The target was an HTH hxlR-type domain-containing protein from Alphaproteobacteria.

Target sequence: MVSTPGFDAKMIDCPALVTIQLVSGKWKTRILWHLRHGEAGFGELKRALPGISPKVLTDHLDALVSDGLLKRLERKEKNVVRSAYDYSDYGRTLIPVLDALGNWGLSHRA

Starting minibinder sequence: MPRLSSEYRQILADVADAAERVARDPDNEELQNDFDEAVDAFYDYIFNNPDEDYPEEIIDYVDDLADQYFVNRGDNEKFLELIDQFYDLIQ

Structure prediction before any mutation:
Amino acid sequence: MVSTPGFDAKMIDCPALVTIQLVSGKWKTRILWHLRHGEAGFGELKRALPGISPKVLTDHLDALVSDGLLKRLERKEKNVVRSAYDYSDYGRTLIPVLDALGNWGLSHRA
Amino acid sequence: MPRLSSEYRQILADVADAAERVARDPDNEELQNDFDEAVDAFYDYIFNNPDEDYPEEIIDYVDDLADQYFVNRGDNEKFLELIDQFYDLIQ
């Protein structure tokens, strides 16, 4: 288990709650969902998430990198270095969980 | 330069102006918030007006400004360079 701020070992009795606490919040889940399709830069993420301010988006991305779920990359395009975000190796292990949540959500009382 | 609606031109000018102000006084929280709001207004405009023509180069420059300021913080000289280029672009 990755030790991160806010984890409580006493919650091991309910493993699903550990996962929920790690990814909860309307913006974290949506960021993780979008990145399932490949890495994305800051501008692409902002455009994909209407309603989030640039500051709030940056705060969530910083938190996801700090939690070890995402990694920040540099990409050189033309004469500009741009930031890109992708799942870390550890974070990719979460993708099947997100897929299951999405599939259940799509079919729930549809 | 493609013809831009007057509202879009004002939004771009607001981004440039807010960027310059915060670049000159980086620790000023009001100016930080003003730039955040100007950039947010740019992206909201594009989302809410999908049928308007948006030159890709202008979008790329706003993406670069936002990346430099919000993600690659601390290089104010590079931020100032991007602001100068953006002003030249949106004349």
């Amino acid at each position: 288990m990755v030790s991160t701020p806010g984890f409580d070992a006493k919650m091991i009795d309910c493993p699903a709650l550990v996962t929920i606490q790690l990814v909860s919040g309307k913006w974290k889940t949506r960021i993780l969902w979008h990145l399932r399709h490949g890495e994305a830069g800051f501008g692409e993420l902002k455009r994909a998430l209407p309603g989030i301010s640039p500051k709030v988006l940056t705060d969530h991305l910083d938190a996801l990198v700090s939690d070890g779920l995402l990694k920040r990359l540099e990409r050189k395009e033309k004469n500009v270095v741009r930031s890109a975000y992708d799942y870390s190796d550890y974070g990719r292990t979460l993708i099947p969980v997100l897929d299951a949540l999405g599939n259940w959500g799509l079919s729930h009382r549809a | 330069m493609p013809r831009l609606s007057s509202e879009y031109r004002q939004i771009l000018a607001d981004v440039a102006d807010a960027a310059e102000r915060v670049a000159r006084d980086p620790d000023n929280e009001e100016l930080q918030n003003d730039f955040d709001e100007a950039v947010d207004a740019f992206y909201d405009y594009i989302f809410n007006n999908p049928d308007e023509d948006y030159p890709e180069e202008i979008i790329d420059y706003v993406d670069d400004l936002a990346d430099q300021y919000f993600v690659n913080r601390g290089d104010n000289e590079k931020f100032l360079e991007l602001i100068d280029q953006f002003y030249d672009l949106i004349q």

All structures were computer models of the binder with its target, so every outcome was a prediction rather than a measurement.

The first design replaced Y with W at position 43, in the binder's second helix, and ranked far worse than the starting sequence. Y43 had rested against target K46 and R47, whose long side chains offer a surface for an aromatic ring. With W, the complex could not be modelled reliably, suggesting that the larger ring did not fit.

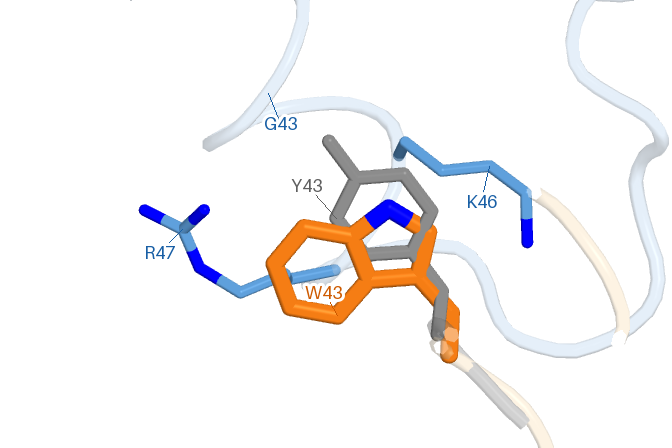
Y to W at position 43, overlaid on the earlier pose near target G43, K46 and R47, with the old side chain gray, the new one orange and target residues blue. Only one of the repeated predictions is pictured each time, with dashes for its possible hydrogen bonds; the text goes by what most predictions agree on, which may be fewer bonds.

Changing F to Y at position 47 and D to E at position 67 weakened the modelled interaction. Y47 still met target P50, and E67, in the third helix, kept its hydrogen bonds to target S83. However, binder F70 lost contact with target F42, and binder V71 with target S83. The longer acid may have nudged that helix away.

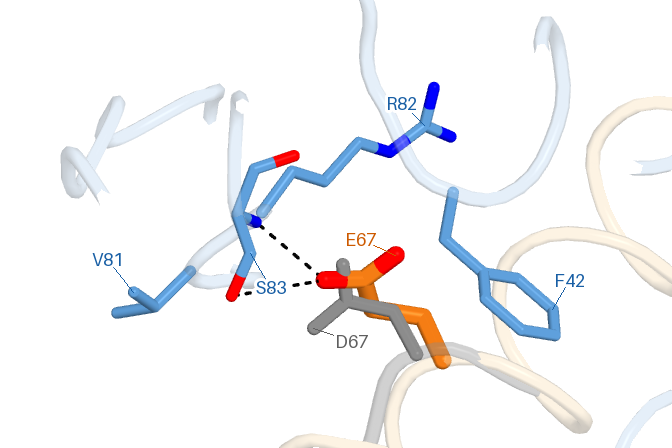
D to E at position 67, with target F42, V81, R82 and S83.

The next design combined D to Y at position 40 with V to F at position 71. It was a much poorer predicted binder, with no dependable placement on the target. D40 had formed a salt bridge with target K46, while V71 had nestled against target F42, R72 and S83. Either the lost charge or crowding by the new rings could have been responsible.

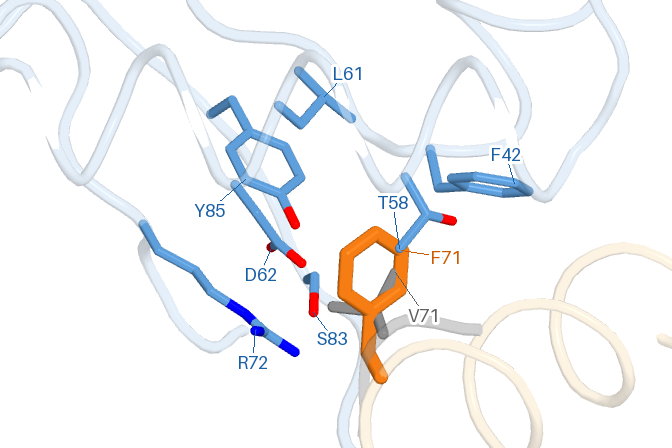
V to F at position 71, with target F42, R72, S83 and Y85.

Replacing E with D at position 30 was predicted to be neutral. Neither acid made lasting contact with the target from this part of the second helix, and the starting sequence remained the current lead.

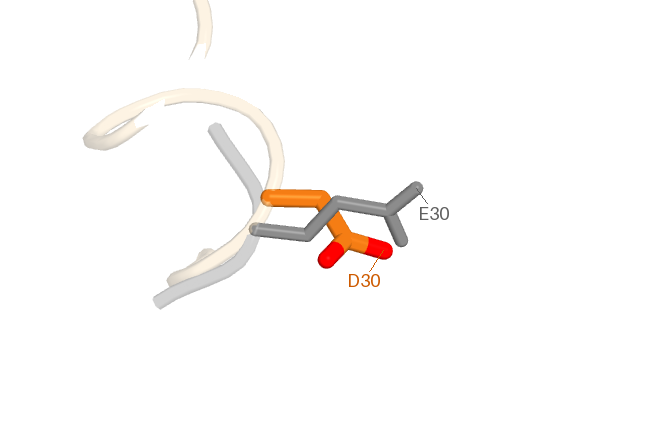
E to D at position 30, with no target residue close enough to show.

With R to I at position 73, the design ranked far worse. R73, in the loop after the third helix, had made a salt bridge with target D62. A hydrophobic side chain cannot pair with an acid, and the loss of a reliable complex suggested that this pairing helped anchor the binder.

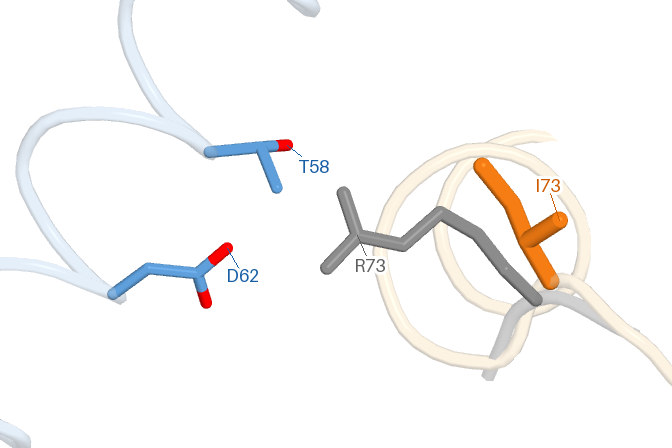
R to I at position 73, with target T58 and D62.

Another design made the replacements D to W at position 60, D to Y at position 67, F to V at position 70 and R to N at position 73. The set was predicted to be strongly deleterious and left the binding mode uncertain. It removed side chains that had paired with target K78, R82 and D62, hydrogen-bonded to target S83 and covered target F42, so no single cause could be identified.

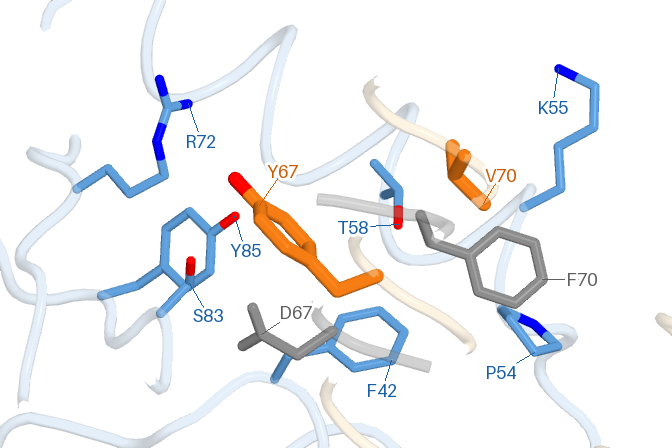
D to Y at position 67 and F to V at position 70, with target F42, P54, K55, T58 and S83.

The modelled interaction got weaker with S to P at position 6, D to E at position 36, D to Q at position 44 and D to N at position 67. P6 and Q44 lay clear of the target, and E36 gained a hydrogen bond to target S53. N67 bonded to the backbone of target V81 and S83, but lost the S83 side-chain bond and the contact with target R82. Those losses may have outweighed the gains.

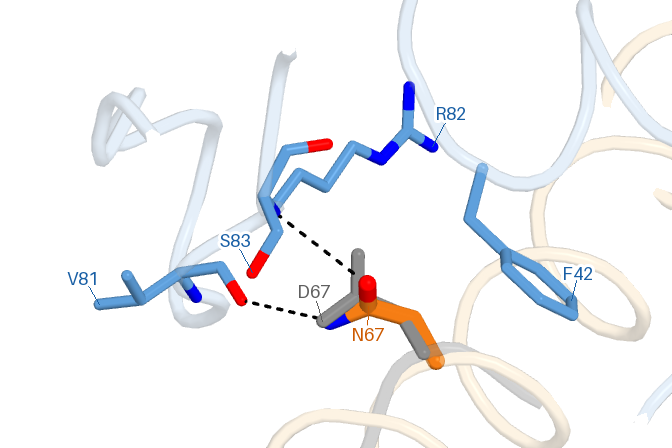
D to N at position 67, with target F42, V81, R82 and S83.

A design with F to L at position 47, D to E at position 60, F to Y at position 70 and N to D at position 72 ranked worse. L47 still touched target P50, but E60 paired only with target R82, giving up target K78. Y70 lost contact with target K55, and D72 lacked the hydrogen bond N72 had made to target S83. Several modest losses plausibly added up.

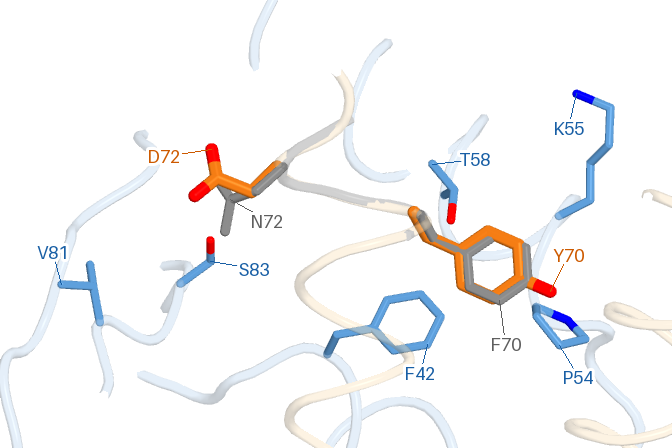
F to Y at position 70 and N to D at position 72, with target F42, P54, K55, T58 and S83.

Next came Y to L at position 8, R to A at position 21, N to K at position 72 and D to E at position 84. This design ranked better and became the current lead. Only position 72 touched the target, trading its hydrogen bond to target S83 for one to the backbone of target V81. That made K72 a plausible contributor, although the other replacements could have acted through the binder's fold. The gain came despite binder R73 now lying near the like-charged target R72.

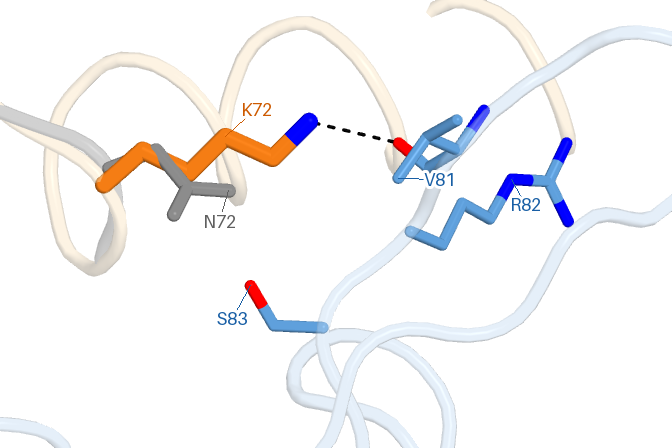
N to K at position 72, with target V81, R82 and S83.

Changing E to Q at position 56 and D to S at position 60 left the ranking essentially unchanged, and neither was kept. Position 56 was off the interface. S60 only grazed target R82, where D60 had made a salt bridge, so that bridge appeared dispensable.

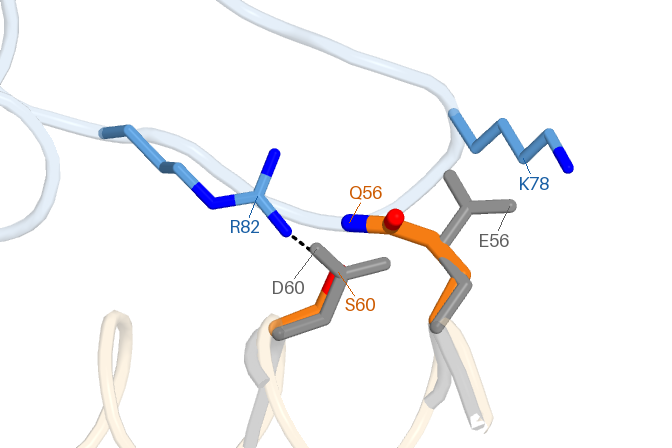
D to S at position 60 and E to Q at position 56, with target K78 and R82.

The pairing of D to H at position 63 with D to E at position 64 gave a much poorer predicted binder that could not be placed with certainty. These third-helix acids had formed salt bridges with target R47 and R82, respectively. H is mostly uncharged and E reaches farther than D, so either pairing might have been disrupted.

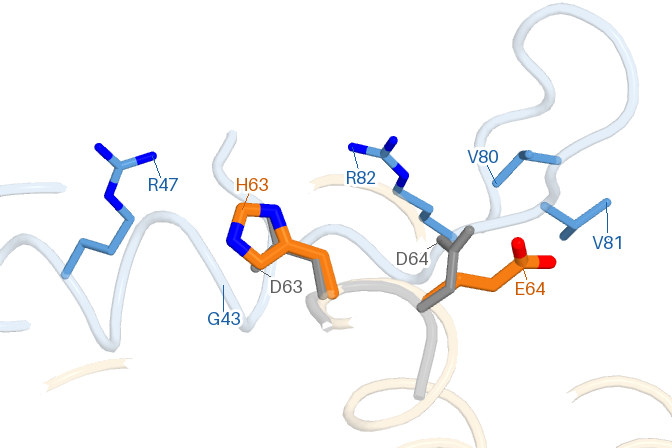
D to H at position 63 and D to E at position 64, with target R47 and R82.

With D to N at position 36 and D to Q at position 60, the modelled interaction got stronger, and this design became the current lead. N36 kept the hydrogen bond to the backbone of target K55, and its side chain now lay against K55 instead of target P54. Q60 still leaned on target R82 without a salt bridge. Neutral amides evidently sufficed at both sites, though the contacts did not clearly explain the gain.

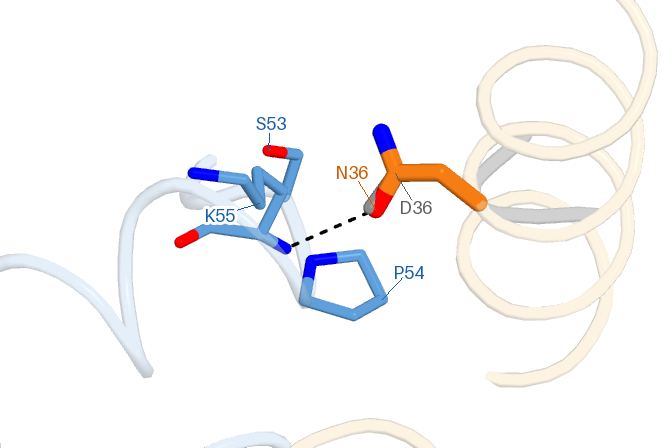
D to N at position 36, with target S53, P54 and K55.

The following design carried Y to Q at position 43, Q to M at position 60, K to V at position 72 and R to Y at position 73. It ranked far worse and yielded no trustworthy complex. Gone were the ring against target K46 and R47, the side chain bonding to target V81 and the charge facing target D62, any of which could have mattered.

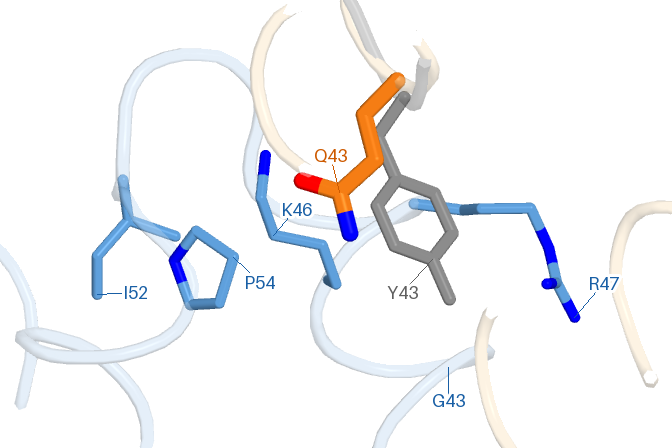
Y to Q at position 43, overlaid on the earlier pose near target G43, K46 and R47.

Together, N to D at position 36, F to Q at position 47, V to T at position 71 and K to A at position 78 were predicted to be deleterious. D36 kept its backbone hydrogen bond, Q47 still met target P50, and position 78 was off the interface. T71 gained a hydrogen bond to target S83 but lost contact with target R72 and Y85, hinting that this site preferred a nonpolar side chain.

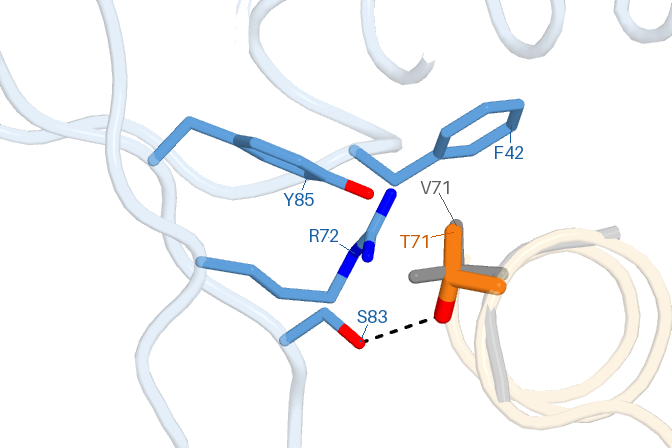
V to T at position 71, with target F42, R72, S83 and Y85.

The modelled interaction got much weaker with E to D at position 30, N to D at position 36, F to G at position 47 and D to N at position 67. G47 left target P50 uncovered, and glycine may also have loosened the second helix. N67 kept its hydrogen bonds to target S83 and added one to the target V81 backbone, while binder K72 lost its own bond there. Binder V71 also lost its backbone hydrogen bond to target R72.

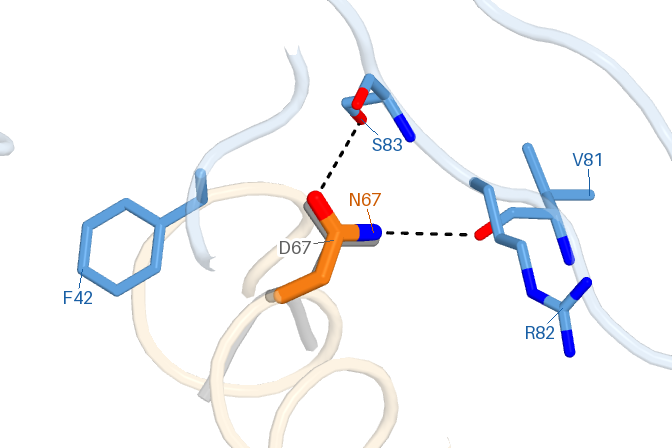
D to N at position 67, with target F42, V81, R82 and S83.

Replacing Y with F at position 43, F with R at position 70, V with Y at position 71 and Q with D at position 91 ranked far worse, with no reliable binding mode. Q91 had been off the interface, but binder F70 and V71 had both sat against target F42. Putting a charge and a bulky ring on that hydrophobic patch was a likely cause, although the missing hydroxyl at position 43 could not be excluded.

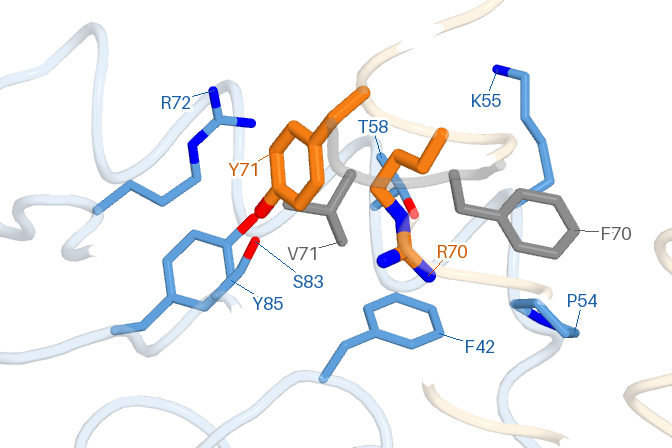
F to R at position 70 and V to Y at position 71, overlaid on the earlier pose near target F42, P54, R72 and Y85.

A further design had N to G at position 36, V to I at position 39, D to E at position 44 and R to Q at position 73. It was a much poorer predicted binder. I39 stayed against target P54, and position 44 had scarcely been involved. G36 lost the hydrogen bond to target K55, and Q73 made no salt bridge with target D62, echoing the other designs that gave up R73.

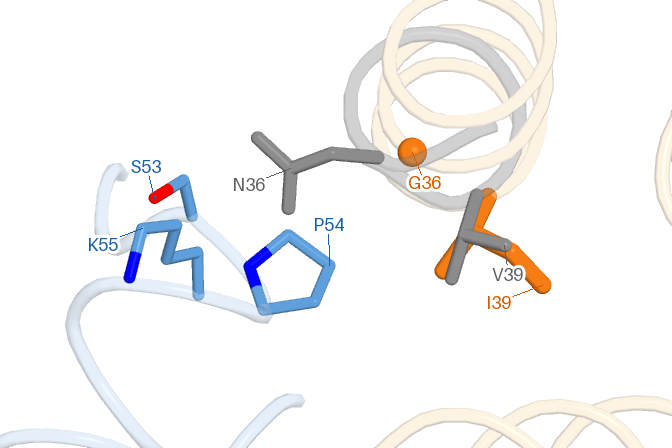
N to G at position 36 and V to I at position 39, with target S53, P54 and K55.

On its own, A to G at position 66 was predicted to be beneficial, and the design became the current lead. A66, in the third helix, had pressed against target F42, which G66 only brushed. Binder Y43 now reached F42, and binder F70 regained contact with target T58. Glycine usually destabilizes helices, but removing the methyl group may have let these rings settle closer.

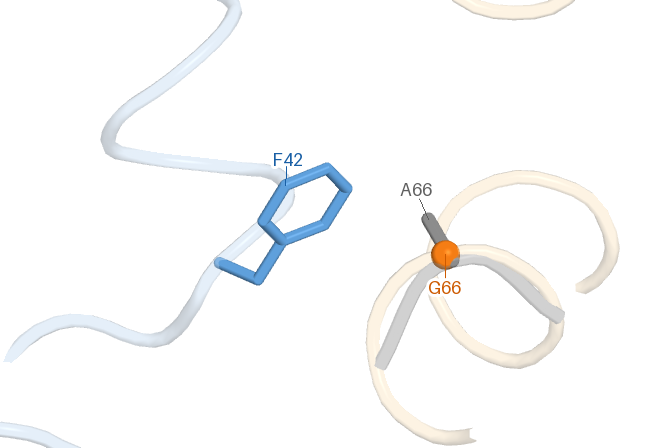
A to G at position 66, with target F42.

Changing Y to R at position 87, in the fourth helix, made no appreciable difference to the ranking. Neither side chain engaged the target, and the replacement was not kept.

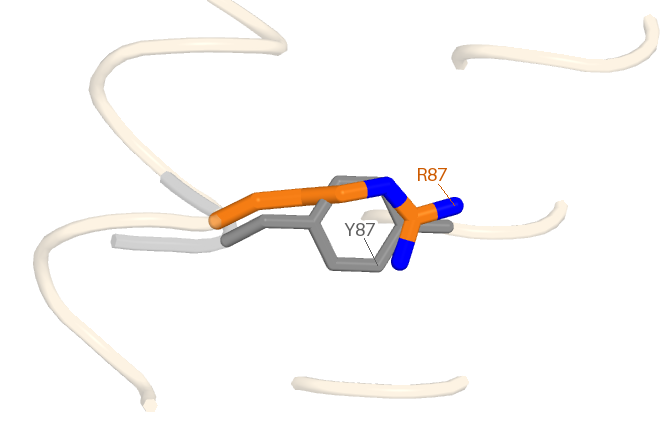
Y to R at position 87, with no target residue close enough to show.

The best design ranked far better than the start and had a confidently modelled interface. It carried L8, A21, N36, Q60, G66, K72 and E84.

Final sequence: MPRLSSELRQILADVADAAEAVARDPDNEELQNDFNEAVDAFYDYIFNNPDEDYPEEIIQYVDDLGDQYFVKRGDNEKFLELIEQFYDLIQ

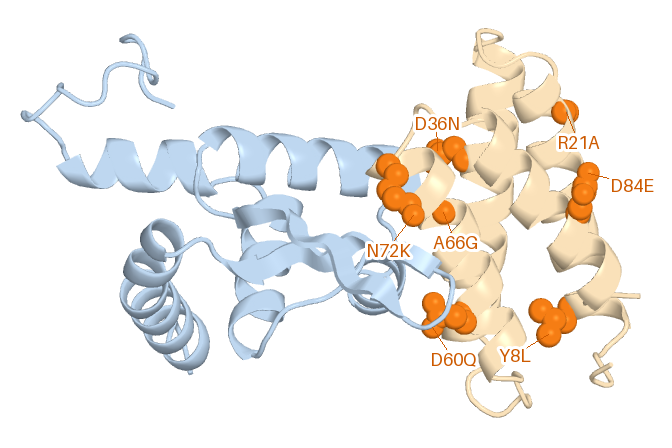
The final complex, with the target pale blue, the binder pale orange and side chains that differ from the start as orange spheres.

Overall, the predictions favored a snug hydrophobic center around target F42, made of binder Y43, F70 and V71, with G66 leaving room. Binder V39 and F47 extended this surface over target P54 and P50. Around it, they favored complementary charges: binder D40, D63 and D64 facing target K46, R47 and R82, and binder R73 facing target D62. Hydrogen bonds from binder N36, D67 and K72 to the backbone of target K55, S83 and V81 completed the interface, while position 60 needed no charge.

The clearest things to avoid, each tested alone, were W at position 43 and giving up R73 for I. Designs that altered F47, D67, F70 or V71 also consistently ranked worse, but always carried other replacements, so the predictions supported keeping those residues more tentatively.